# Shaping a minibinder against a yeast FAS1 domain

The target is the FAS1 domain of the *Debaryomyces hansenii* protein DEHA2G15708g.

Target sequence: QNLLQSILPQLQSITIFTGYIRDDPELAMKTADSKQSMIIIAPSDDSISSKLNNLKPWEFPNELTGNSDDDRIVSENLKNFLNGHVIVDFKDKFVTSNDEIIANLVNGKQVKIKQEGSDKFKISTGDKWIKVETVKQVDNGYIFVINDVL

Starting binder: MELSYEEEARAYRLAKLEARYYADLLKKGLDFDFSDFSFRGHSPEFVEYFKRYFKEVLKEFLKQ

Here is the predicted structure of the unmutated complex.
């Protein structure tokens, strides 16, 4: 079987994000589950380093204080970051069209996805559309690599 | 002064997190300086353990 778990480590542009997925037991299990249908909208390493206003994914939205609460805060911030880039239980099918498919990220926010060509997708969480730089389809889902952070 | 076991474990976990983040960026030509890190609220002993662990873990990640 060709699953998300197998493909994610092969994509050299998203090594930071892949590591966060691997360290999350719930998501890691889902990427290995052939009965899942997920979309991973994976921010590139370049976008993580340049698009977060000089913050790292574990440093927001909750500020670190330098005390024993920091372990919990880091965990929560990373989970929030992951949950803002993953769709689970995706049941629609993409067709090349002007029509948008609307899905919910795990964090509850809506995302719009449209297929404009064979490997041409765009994604939006608001008024602006983000180009999907790399598309991988596997048996249990999709990986959409973007040069932005949602 | 010595760190508690809990504090040492926190230093290690933070160091690993930071080193994973920087390992791939260093391969792409990005550099870092410890002055770019916030150590607010941390003792000098914590900072020393963090820096030691960070360098060790970073070397391991860069070998990959």
């Amino acid at each position: 079987q060709n699953l998300l778990q197998s493909i994610l480590p092969q994509l050299q542009s998203i090594t930071i994000f892949t590591g966060y997925i691997r360290d999350d037991p719930e998501l890691a299990m889902k990427t290995a589950d052939s009965k899942q249908s997920m979309i991973i909208i994976a921010p590139s390493d370049d976008s993580i380093s340049s698009k977060l206003n000089n913050l790292k994914p574990w440093e927001f939205p909750n500020e670190l204080t330098g005390n024993s609460d920091d372990d919990r805060i880091v965990s929560e911030n990373l989970k929030n970051f992951l949950n803002g880039h993953v769709i689970v239980d995706f049941k629609d099918k993409f067709v090349t069209s002007n029509d948008e498919i609307i899905a919910n990220l795990v964090n509850g926010k809506q995302v719009k996805i449209k297929q404009e060509g064979s490997d041409k997708f765009k994604i939006s969480t608001g008024d602006k559309w983000i180009k999907v730089e790399t598309v991988k389809q596997v048996d249990n889902g999709y990986i959409f690599v973007i040069n932005d952070v949602l | 002064m010595e760190l508690s076991y809990e504090e040492e474990a926190r230093a290690y976990r933070l160091a690993k997190l930071e080193a994973r983040y920087y390992a791939d960026l260093l391969k792409k030509g990005l550099d870092f300086d410890f002055s770019d890190f916030s150590f607010r609220g941390h003792s000098p002993e914590f900072v020393e353990y963090f820096k030691r662990y960070f360098k060790e873990v970073l070397k391991e990640f860069l070998k990959q």

All structures and all effects of sequence changes described here are computed predictions, not measurements.

## The first helix and loop, beside target I16 and K56

The first variant makes the change Y21->L in the binder's first helix, where tyrosine rests against target I16, K56 and W58. Predicted binding is essentially unchanged. Leucine reaches the same residues, suggesting that an aromatic ring is optional here. The starting binder remains the template, the design on which further changes are made.

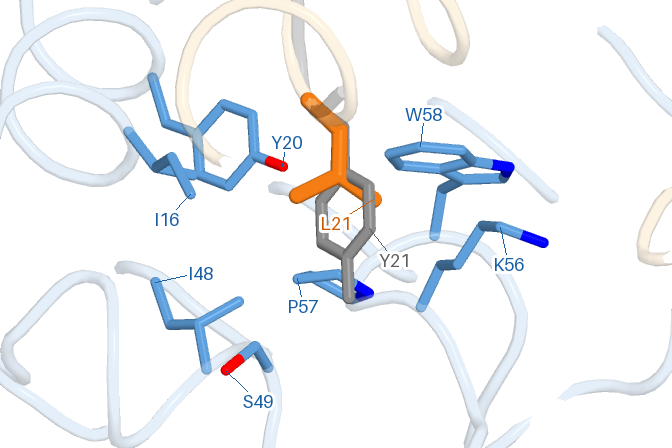
Y21->L near target I16, K56 and W58, with the old side chain gray, the new one orange and target residues blue. The close-ups each come from a single predicted structure, whose polar contacts are dashed; the text follows the consensus of the predictions, so the two can differ.

D36->K and F37->I alter two binder loop residues that have no steady hold on the target. The pair is predicted to strengthen binding and enters the template. K36 forms a backbone hydrogen bond with target K56, which I37 only grazes. The bond may anchor the loop, though neither change is tested alone.

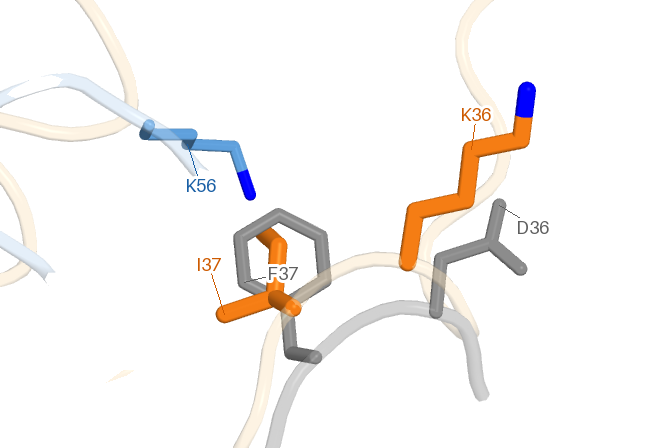
D36->K and F37->I beside target K56.

Binder D24 hydrogen-bonds to target T15 and lies against I16. With D24->M, predicted binding stays level, and the template is kept. Methionine retains the I16 contact without the hydrogen bond, so that bond seems dispensable.

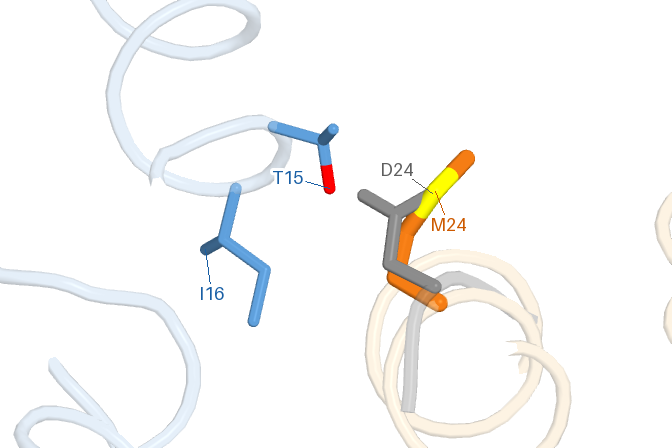
D24->M with target T15 and I16.

## Around target W58, D71 and D23

The next variant combines R13->D, L25->K and H42->L. In the template, R13 forms a salt bridge with target D71, L25 touches I16, D45 and S49, and H42 meets G66. Predicted binding is far weaker, and the variant is dropped. The binder cannot be placed reliably, so its contacts are unknown. Repulsion between the new aspartate and target D71 is one possible cause.

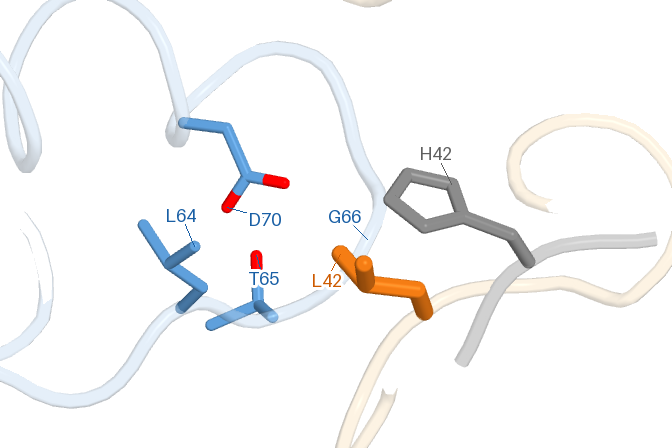
H42->L with target L64, T65, G66 and D70.

R10->L, L17->W and K36->Q replace residues that contact, respectively, target S68 and D71, W58, and K56. The calculation strongly disfavors this set, which is discarded. Tryptophan spreads across target Y20, W58, V74 and L78, L10 meets D70, and Q36 keeps the backbone bond. Farther along, however, binder D24 and L25 lose their respective contacts with target T15 and I16. The bulky ring may shift the helix, gaining local contact at the expense of overall fit.

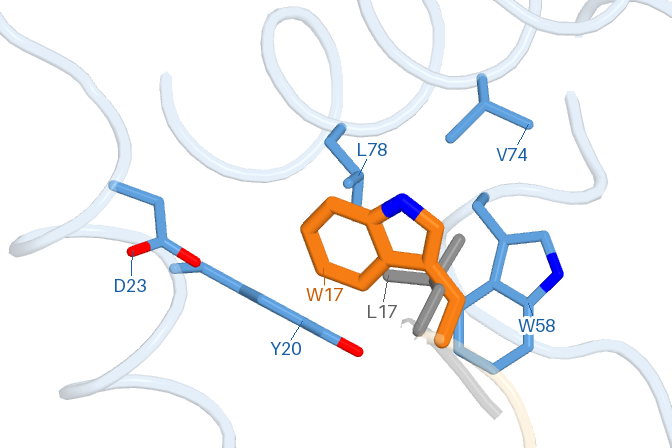
L17->W among target Y20, D23, W58, V74 and L78.

E18->V and R20->Y remove two charges. Binder E18 lies on target W58 and pairs with K56 near the acidic E59, while binder R20 pairs with target D23 near the basic R22. This variant is a much poorer predicted binder and is set aside. No dependable model of the complex emerges, though giving up both salt bridges could contribute.

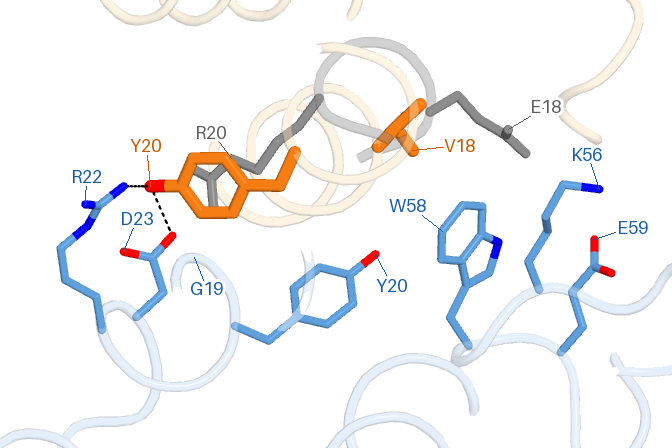
R20->Y and E18->V with target R22, D23, K56, W58 and E59.

On its own, R20->D reverses the charge of the residue paired with target D23. It is predicted to weaken binding, so arginine stays. Aspartate finds no lasting partner, which suggests that attraction to target D23 outweighs any repulsion from neighboring R22.

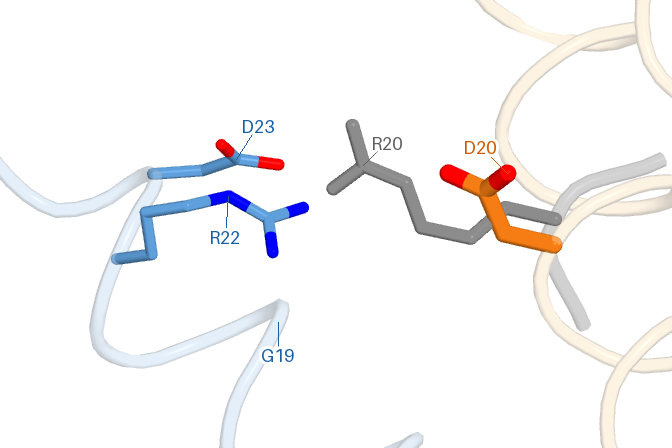
R20->D near target G19, R22 and D23.

Another variant carries R10->S, L14->I and K36->W. Binder R10 sits against target S68 and D71, L14 brushes W58, and K36 makes its backbone bond to K56. Predicted binding is weaker, and the template stands. S10 hydrogen-bonds to the backbone of target D71 and I14 reaches V74, but W36 hardly meets K56. Losing the loop's bond, along with the bridge from binder R20 to target D23, may outweigh those gains.

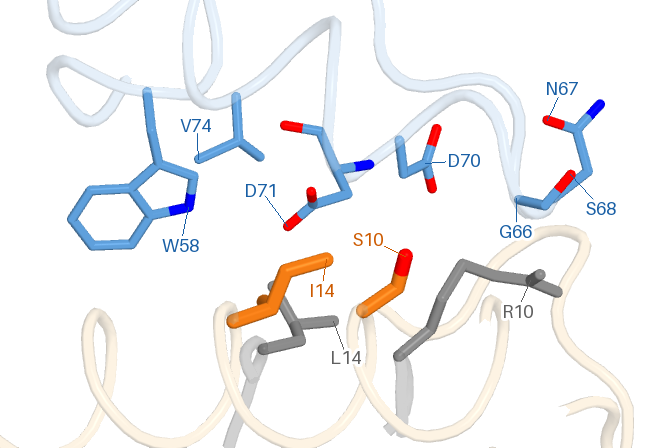
R10->S and L14->I with target W58, S68, D71 and V74.

## Acidic edges at target D45, E59 and D70

E18->S, K28->A and L58->Y come next. Binder E18 bridges to target K56 close to E59, K28 bonds with D45 and the Q12 backbone, and L58, in the second helix, has no stable target contact. The combination is predicted to improve binding greatly and becomes the template.

S18 and A28 only skim the target, Y58 stays out of contact, and binder L30 now settles against target D45 and D46. Shorter side chains may allow closer seating, and losing E18 may ease repulsion from target E59. No single change can take the credit, but both salt bridges appear expendable.

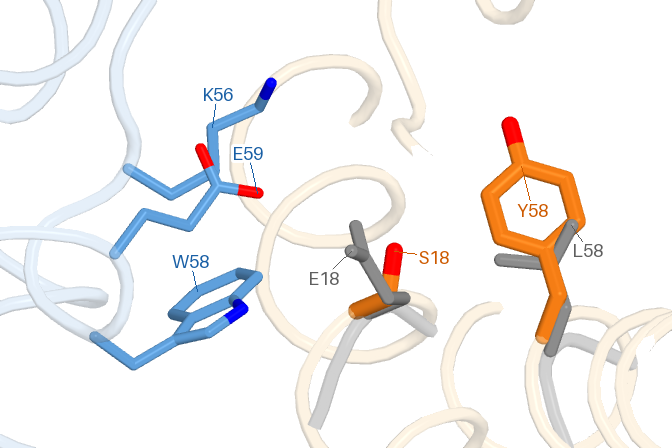
E18->S and L58->Y, shown with target K56, W58 and E59.

In the binder loop, H42->R replaces a histidine resting on target G66. Predicted binding is slightly stronger, and the change is carried forward. Arginine keeps that contact and adds a salt bridge to target D70, probably helped by its reach and positive charge.

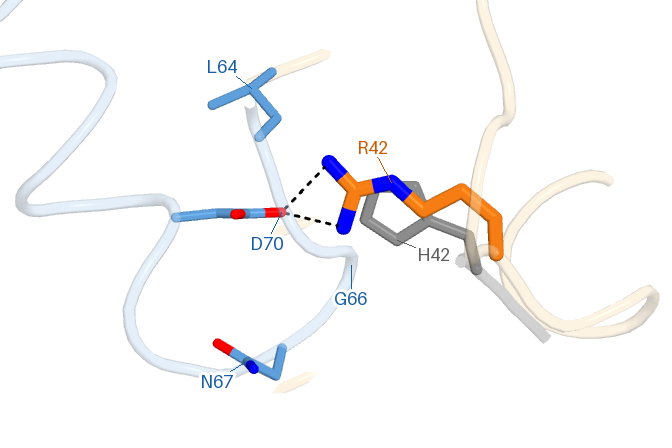
H42->R with target L64, G66, N67 and D70.

G41->D and R42->V replace that bridging arginine and a glycine that brushes target T65 and G66. The calculation shows no clear preference, so neither is adopted. Valine still touches target G66, but the D70 bridge disappears, as does one between binder R40 and target E63. These loop bridges may be worth little, or new contacts near target N67 and S68 may compensate.

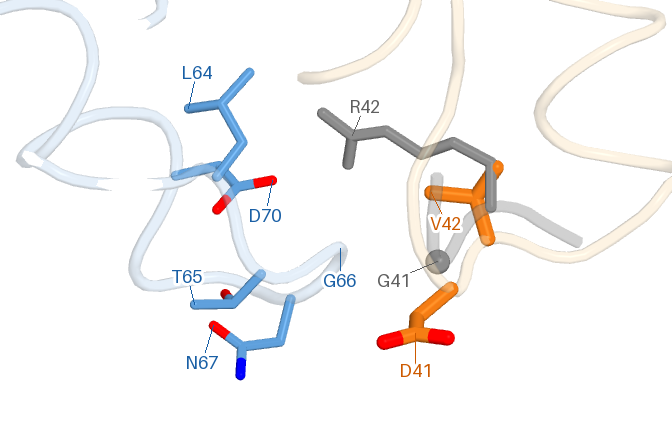
R42->V and G41->D beside target T65, G66 and D70.

## Along the first helix, from target T15 to L78

Y21->V, D24->E and R40->Y arrive together. Binder Y21 contacts target I16, K56 and W58, D24 touches I16, and R40 pairs with E63. The set is predicted to impair binding severely and is left behind. The binder's placement is too uncertain to read contacts from. Valine, shorter than the tolerated leucine and less suited to helices, might underfill position 21.

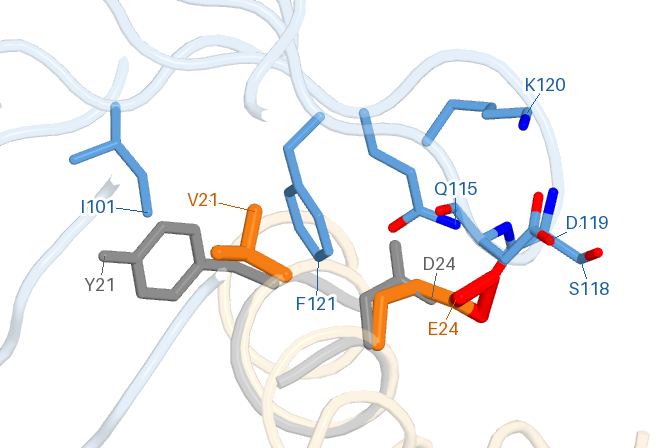
Y21->V and D24->E, with the old binder overlaid on the new pose near target I101, Q115, D119 and F121.

Among K16->R, D24->N and V57->R, only position 24 starts with a steady contact, against target I16. The calculation slightly favors this variant, making it the template. R16 bridges to target D23, N24 hydrogen-bonds to T15 while still touching I16, and R57 finds no partner. Binder R13 also trades its salt bridge for hydrogen bonds to target S75 and the D71 backbone. Any of these polar contacts could account for the small gain.

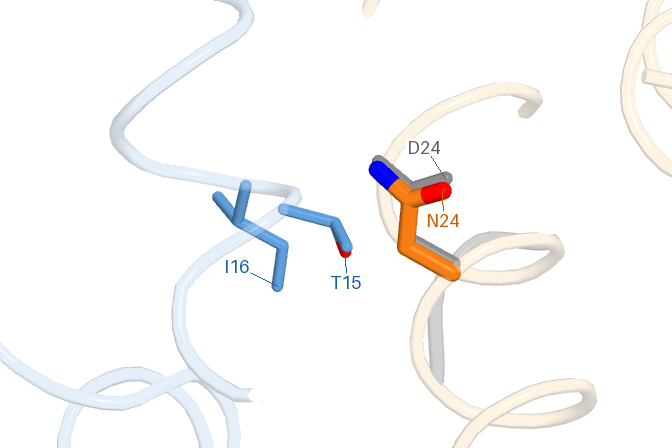
D24->N with target T15 and I16.

R13->N, L25->Y and K36->W affect separate patches. Binder R13 meets target D71, V74 and S75, L25 meets I16, D45 and S49, and K36 meets N54 and K56. Predicted binding weakens sharply, and the template is retained. Without a trustworthy complex the cause is unclear, but asparagine may be too short or the aromatic rings too bulky.

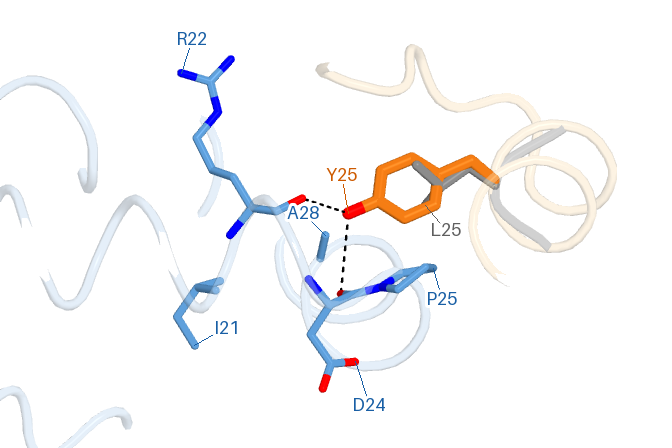
L25->Y, with the old binder overlaid on the new pose near target I21, R22, D24, P25 and A28.

L17->K and R52->E change a leucine lying on target W58 and L78 and a second-helix arginine with no steady target contact. Predicted binding is about the same, so the template holds. K17 touches target W58, V74 and L78, suggesting that lysine's hydrocarbon stem can stand in for leucine.

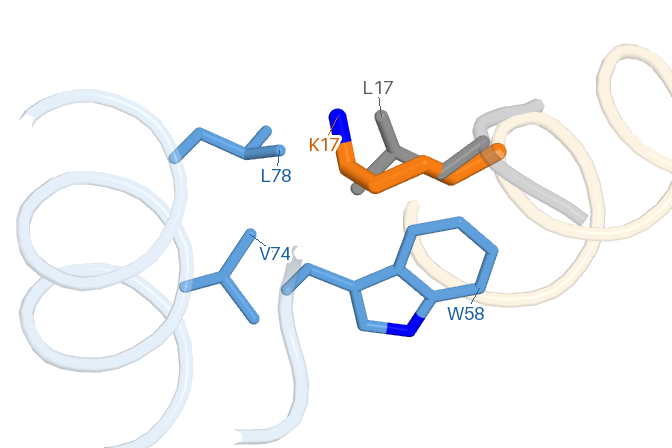
L17->K against target W58, V74 and L78.

## The whole interface

The best design carries K16->R, E18->S, D24->N, K28->A, D36->K, F37->I, H42->R, V57->R and L58->Y. It is a far better predicted binder than the start, with a confidently modelled interface.

Final binder: MELSYEEEARAYRLARLSARYYANLLKAGLDFDFSKISFRGRSPEFVEYFKRYFKERYKEFLKQ

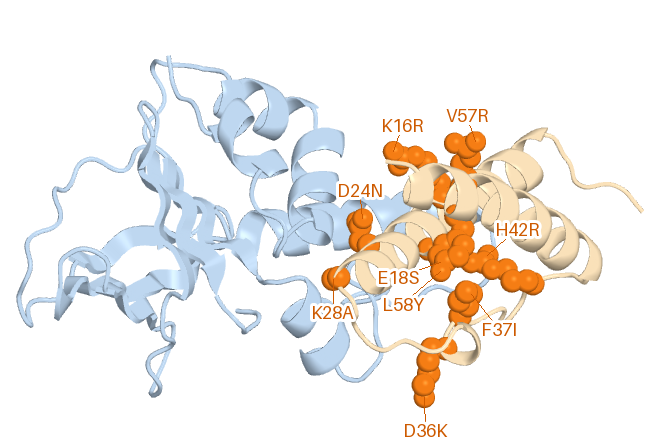
The final complex, with the target pale blue, the binder pale orange and side chains that differ from the start as orange spheres.

The predictions favor a helix whose L17, Y21 and L25 cover target W58, L78 and I16. Binder position 21 tolerates leucine and position 17 lysine, so sufficient nonpolar length seems to matter more than identity.

Around that core, the calculation favors positive binder residues facing target acids: R20 and R16 at D23, R10 and R13 near D71, and, modestly, R42 at D70. Small residues at binder positions 18 and 28, and a loop backbone bond to target K56, also accompany predicted gains.

The clearest thing to avoid is aspartate at binder position 20. Tryptophan at 17 or 36, valine at 21, lysine or tyrosine at 25, and shorter side chains at 10 or 13 also warrant caution, although each is disfavored only in combination with other changes.